Student: The target is dynein light chain roadblock from Trichinellida: MGDVQETIKRLQSQENVMGVILLDDIGRSILSTLNSELTKQFAVTCHPLLEKTRQAMRELDPANSVSFLHVRTKKHEIMISPDRNFSLLVIINPSE

The starting design is a 64-residue minibinder: SSEEEEALRNLKEIYPDPDLKRQFTSMWKRMIRGLAERNPSPEERERIIEEGFRILEEIAEAAQ

Predicted starting complex, target first:
Amino acid sequence: MGDVQETIKRLQSQENVMGVILLDDIGRSILSTLNSELTKQFAVTCHPLLEKTRQAMRELDPANSVSFLHVRTKKHEIMISPDRNFSLLVIINPSE
Amino acid sequence: SSEEEEALRNLKEIYPDPDLKRQFTSMWKRMIRGLAERNPSPEERERIIEEGFRILEEIAEAAQ
């Protein structure tokens, strides 16, 4: 528990990181550096995005898996590092 | 709150497992590389990766 929380704290301290969220396999937030409203917003949006991406990639190659998902928009970057039954999300605010 | 309590129970049941520590390590390493790739400078990318992996080793060492 402590070393996962410490790792999340170190990620949050990286430049331009707005938030760090750890999700379980059904999209629940286990740990988050954001307030509950923002955490819910990103979790309920990003979990289905990841699942749809996994589905699409499995149709292309069922022997493959998604190892990292990076989305860049005008306002944010969202990075998702999934591993089996967990997903680590990092939200980056590019303007400082 | 009952969702928070269940999440804490799930995490307590999972976390001492060495396989799950390896799983979290894998997620962290991929995230660090992703953060580094945002930087156009090869030298800065290497610095970010080296620092991120060093932090992970510090956390793993402290957990002993």

How does it sit?

Tutor: Every structure and binding change here is computed, not measured in a lab. The binder's second helix lies across the target's strands, with Met27 against target residues Ser81, Phe86 and Leu88, and Met31 against target Phe68, Met79 and Val90. Binder Arg30 and Arg38 form salt bridges with target Asp83 and Glu77. The first and third helices touch the target's N-terminal helix.

Student: Each variant swaps binder residues in the reference, the best design so far. Met31Leu with Gly34Ala: keep or toss?

Tutor: Keep; predicted binding improves. Leu31 holds most of methionine's hydrophobic patch, trading target Leu11 for Ser81. Ala34 rests on target Phe68 and Met79, which glycine only grazed. Its methyl may fill a gap and steady the helix, but the pose shifts too, and neither swap is isolated.

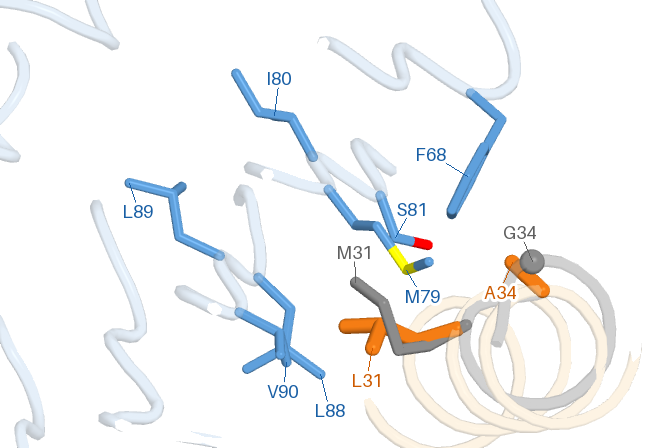
Met31Leu and Gly34Ala near target Phe68, Met79 and Val90, with old side chains gray, new ones orange and target residues blue. These views use one predicted model apiece and draw its polar contacts as dashes; some don't hold up in repeat predictions, and the text doesn't count them.

Student: Does Ala7Lys with Leu35Phe compromise binding relative to the reference?

Tutor: Yes, severely, in the prediction. Ala7 sat against target Leu31, Ser32 and Thr33, and Leu35 against target Val17, Met79 and Ile92. The larger replacements may not fit, but there is no reliable pose to inspect.

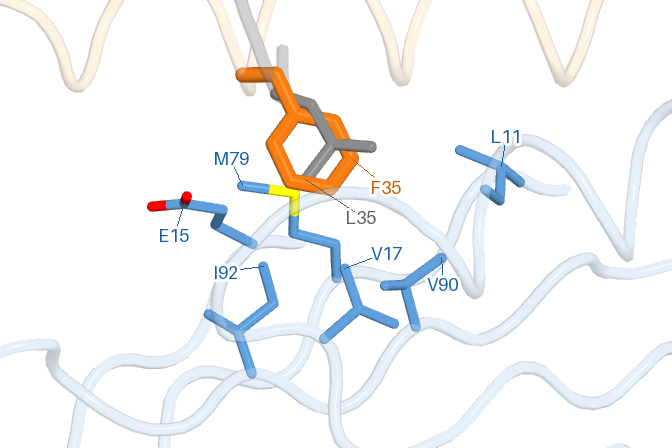
Leu35Phe near target Val17, Met79 and Ile92.

Student: Is Leu8Phe with Glu51Ser harmful or helpful to the complex?

Tutor: Helpful, as modelled, so this becomes the reference. In the first helix, Phe8 keeps target Val4 and exchanges Met1 and Gln5 for Ile8, a plausible nonpolar seat for a ring. In the third, Ser51 gives up a salt bridge to target Arg10, which therefore seems dispensable.

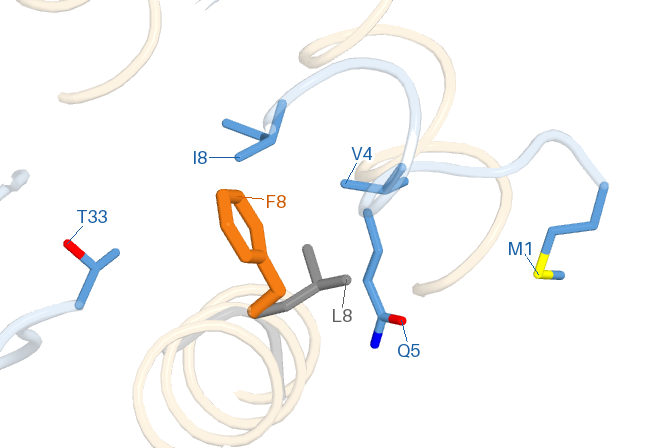
Leu8Phe beside target Val4 and Ile8.

Student: Say what Glu3Gln with Arg54Gly does to the interaction.

Tutor: It is predicted to loosen it greatly. Glu3 lay along target Thr33, Leu34 and Asn35, while Arg54 had no lasting target contact. Glycine might destabilize the third helix, though the variant cannot be placed with confidence.

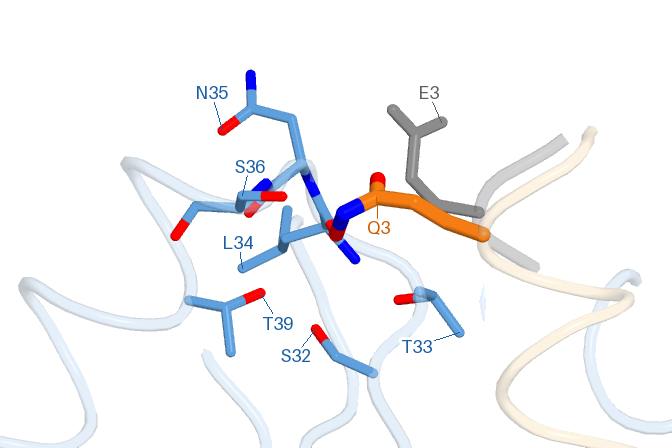
Glu3Gln near target Thr33, Leu34 and Asn35.

Student: Tyr15Phe with Leu31Ile: keep or toss?

Tutor: Keep both; computed binding improves. Position 15 makes no stable target contact either way. Ile31 retains target Phe68, Met79, Ser81 and Val90 but leaves Leu88, while binder Trp28 gains target Leu11. Isoleucine's branching may help its neighbors settle, although these small changes give no clear explanation.

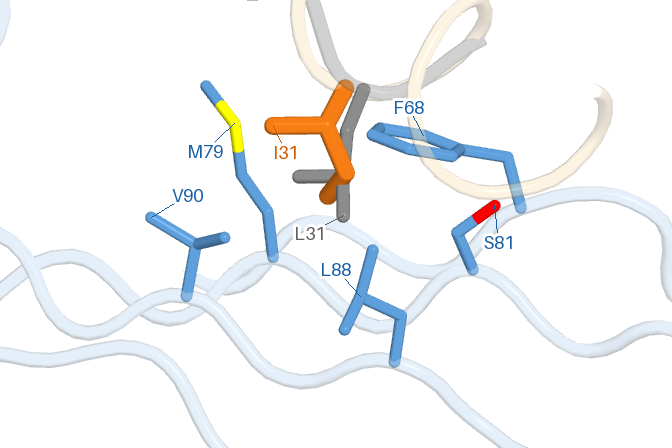
Leu31Ile among target Phe68, Met79, Ser81 and Val90.

Student: Does Arg22Lys with Ile31Val compromise binding?

Tutor: Yes, predicted binding falls sharply. Val31 keeps target Val90 but loses Phe68, Met79 and Ser81, suggesting it is too short to span the patch. Arg22 sat near the like-charged target Arg84, whereas Lys22 brushes target Asp83; that swap could also contribute.

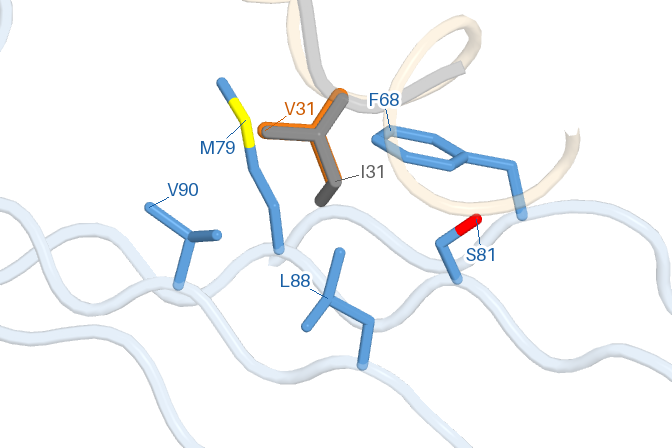
Ile31Val with target Phe68, Met79 and Val90.

Student: Is Met27Ile with Trp28Phe harmful or helpful?

Tutor: Very harmful, by prediction. Ile27 keeps methionine's partners, and Phe28 adds target Thr7 to Leu11 and Leu88, so local contacts don't explain it. The pose does shift, and binder Glu3 and Glu4 lose contacts. Reshaping the central side chains may change how the whole binder sits.

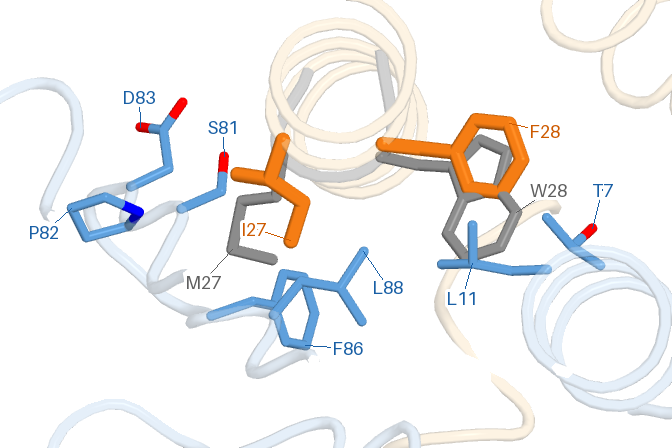
Met27Ile and Trp28Phe near target Leu11, Phe86 and Leu88.

Student: What does Glu3Leu with Glu4Asp do to the interaction?

Tutor: It loosens the modelled interaction considerably. Leu3 leaves target Leu34 and Asn35. Asp4 loses glutamate's hydrogen bond to target Gln12 and only skims Thr33, perhaps because it lacks the reach in this pose.

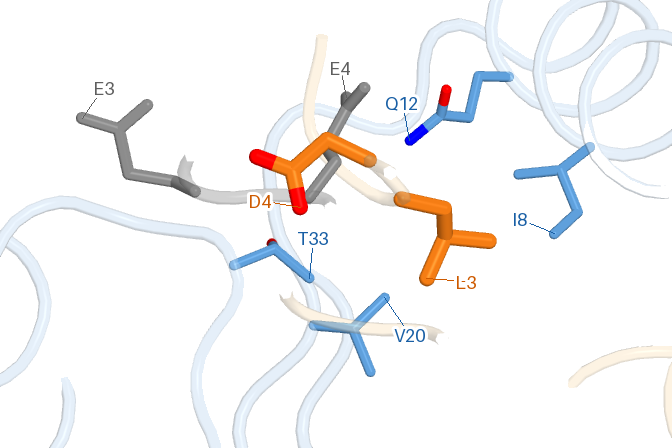
Glu3Leu and Glu4Asp near target Gln12 and Thr33, with the old binder overlaid on the new pose.

Student: Glu3Leu with Glu44Pro: keep or toss?

Tutor: Toss; predicted binding worsens. This time Leu3 keeps target Leu34 and Asn35, and Pro44 loses only a faint touch on target Gln14. The contacts say little, though proline could disturb the third helix.

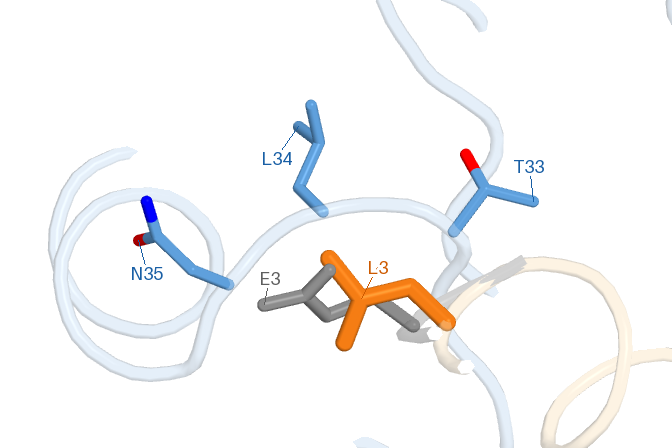
Glu3Leu beside target Thr33, Leu34 and Asn35.

Student: Do Asn10Trp, Leu11Ile and Ile55Arg together compromise binding?

Tutor: Yes, heavily, as computed. Trp10 gains target Leu22, Ile30 and Phe86, and Ile11 adds target Val4. Arg55, however, loses target Ile8 and brings its positive charge near target Arg10. Repulsion may outweigh the added packing, and binder Glu3 and Glu4 lose contacts as well.

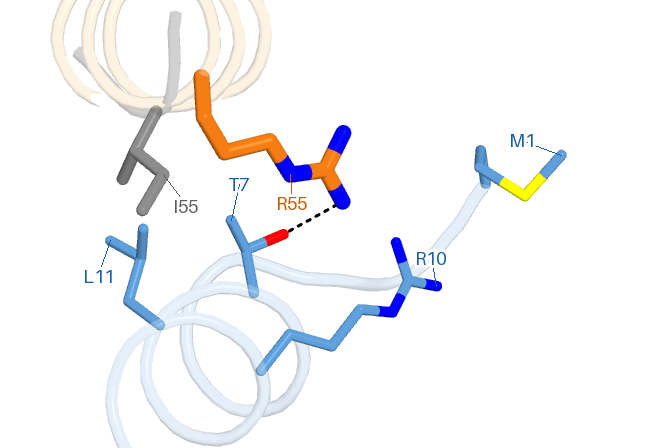
Ile55Arg near target Thr7 and Arg10, with the old binder overlaid on the new pose.

Student: Are Pro16Ala, Ser41Asp and Ile55Ala harmful or helpful?

Tutor: Very helpful in the prediction, and all three enter the reference. Positions 16 and 41 have no steady hold on the target before or after. Ile55 pressed on target Thr7 and Ile8, whereas Ala55 hardly reaches Thr7. Meanwhile, the first helix loses contacts at its tip, but its Asn10, Leu11 and Ile14 gain target Ile30, Val4 and Phe86, respectively. Less bulk at 55, or removing a helical proline, may allow this reseating.

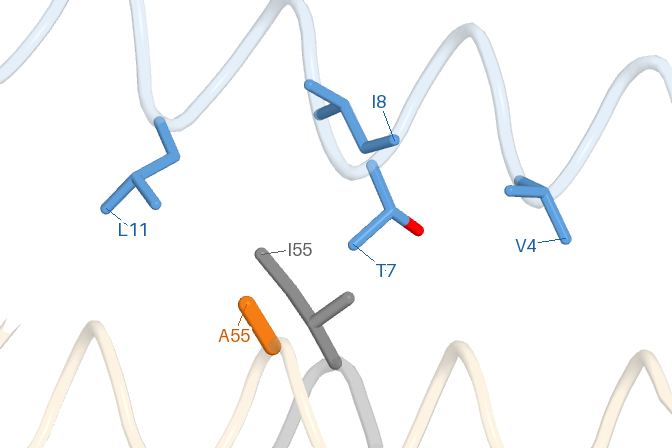
Ile55Ala beside target Thr7 and Ile8.

Student: Say what Met27Asn with Arg38Ile does to the interaction.

Tutor: It is expected to loosen it greatly. Asn27 hydrogen-bonds to target Ser81 but loses Pro82, Asp83, Phe86 and Ser87. Ile38 keeps target Met79 while losing Ile92 and the Glu77 salt bridge. A small polar side chain probably cannot replace methionine's broad packing, though either swap could be responsible.

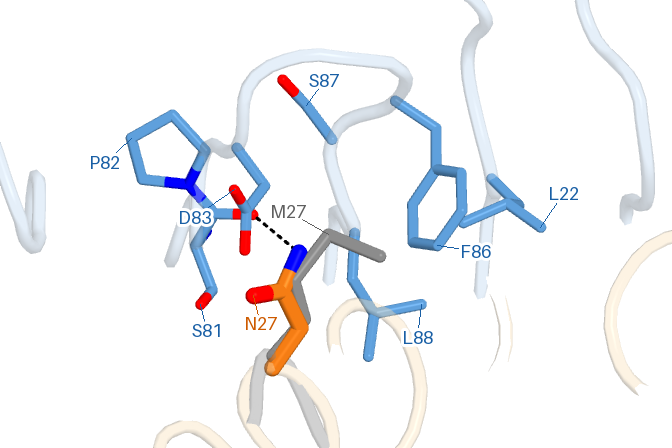
Met27Asn near target Ser81, Phe86 and Leu88.

Student: Met27Tyr with Arg30Asn: keep or toss?

Tutor: Toss; computed binding is far worse. No trustworthy pose emerges. Arg30 had hydrogen-bonded to target Ser81 and the backbone of Ser67 and Pro82. Asparagine may fall short of those, and a rigid tyrosine may not fit where flexible Met27 did.

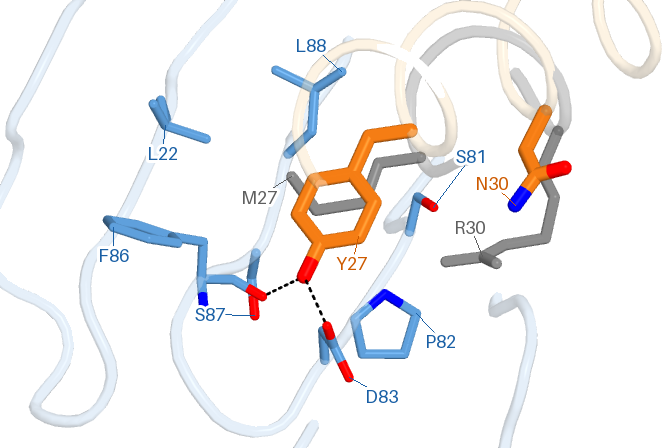
Met27Tyr and Arg30Asn with target Ser81, Pro82 and Phe86.

Student: Does Glu4Lys with Ile59Val compromise binding?

Tutor: Yes, the predicted loss is large. Position 4 reverses charge but only grazes the target either way. Val59 keeps target Thr7 and trades Val4 and Ile8 for Leu11, while binder Leu11 and Ile14 lose target Val4 and Phe86. Isoleucine may brace the target's helix better.

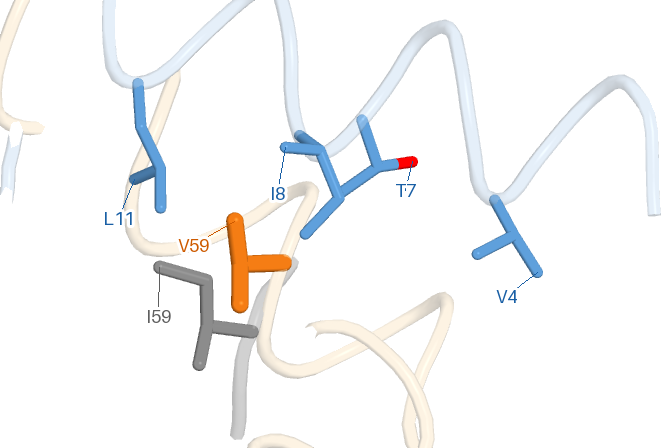
Ile59Val near target Val4, Thr7, Ile8 and Leu11.

Student: Is Glu4Asp with Arg30Glu harmful or helpful?

Tutor: Neither; it is modelled as roughly neutral, and the reference stays. Position 4 is now peripheral, which may be why shortening it is tolerated. Glu30 still lies on target Phe68 but loses arginine's hydrogen bonds, and binder Met27 loses its backbone bond to target Ser81. Those bonds seem less important than they look.

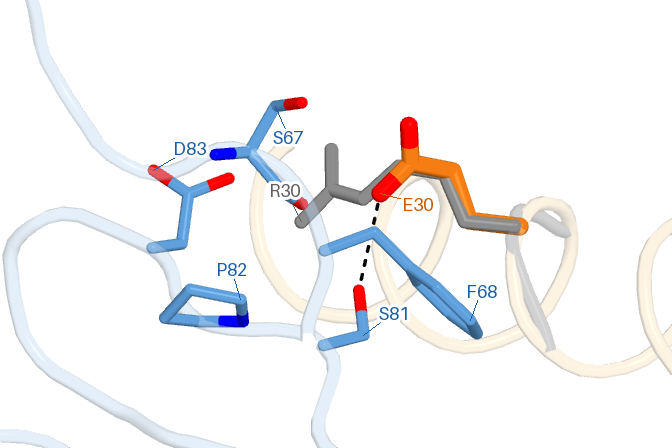
Arg30Glu beside target Ser67, Phe68 and Pro82.

Student: What do Leu11Phe, Met27Trp and Glu58Asn do to the interaction?

Tutor: They loosen it drastically, by prediction. Leu11 had touched target Val4, and Glu58 had bonded to target Thr7 and Arg10. Tryptophan may overfill the site of Met27, but without a dependable pose the cause stays uncertain.

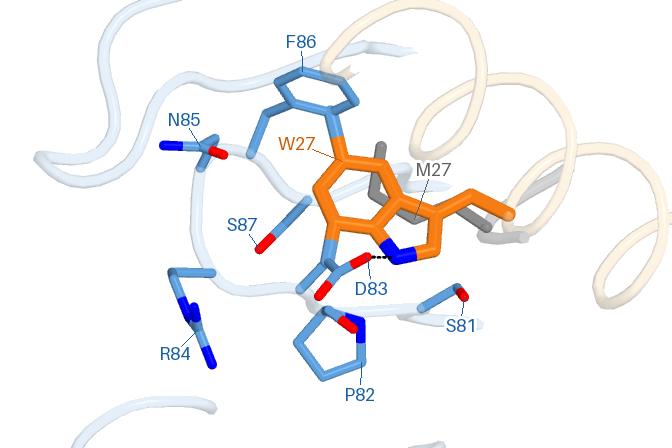
Met27Trp near target Ser81, Asp83 and Phe86.

Student: Phe8Leu with Ile31Met: keep or toss?

Tutor: Either; predicted binding is about the same, so the reference stands. Phe8 rested on target Met1, while Leu8 just brushes target Val4. Met31 covers isoleucine's patch and adds target Ile80, suggesting that this site accepts several sufficiently large aliphatic shapes.

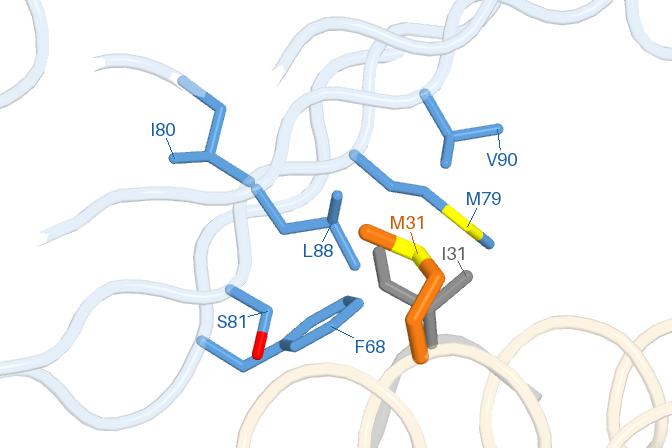
Ile31Met among target Phe68, Met79, Ile80 and Val90.

Student: Which design is best overall?

Tutor: The one carrying Leu8Phe, Tyr15Phe, Pro16Ala, Met31Ile, Gly34Ala, Ser41Asp, Glu51Ser and Ile55Ala. Its predicted binding is far better than the start's, with a confidently modelled interface.

Its sequence is: SSEEEEAFRNLKEIFADPDLKRQFTSMWKRIIRALAERNPDPEERERIIESGFRALEEIAEAAQ

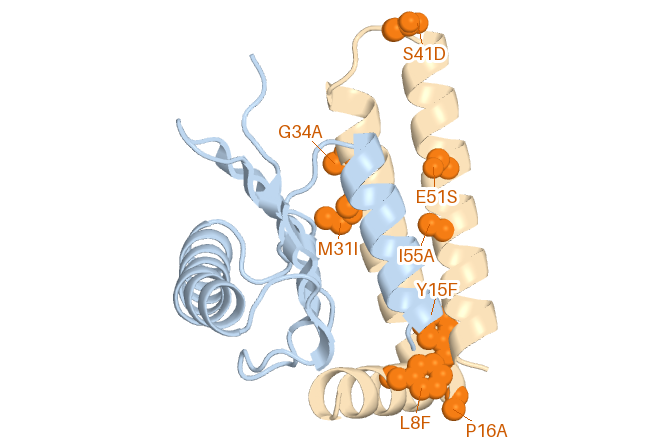
The final complex, with the target pale blue, the binder pale orange and side chains that differ from the start as orange spheres.

Student: What does this target want from a binder?

Tutor: The predictions favor a hydrophobic helix face across its strands. That means flexible Met27 against target Phe86 and Leu88, isoleucine, leucine or methionine at 31, and Ala34 over target Phe68 and Met79. Binder Trp28 and Leu35 extend this face, and Arg38 pairs with target Glu77, while position 30 seems tolerant of a charge reversal. Along the target's N-terminal helix, the favored design uses nonpolar Leu11 and Ile59, a small residue at 55, and Glu58 opposite target Arg10.

They disfavor variants with aromatic, branched or small polar replacements for Met27, valine at 31 or 59, added bulk at 7 and 35, positive charge at 55, or glycine or proline in the third helix. Since the swaps came in groups, each preference remains an inference.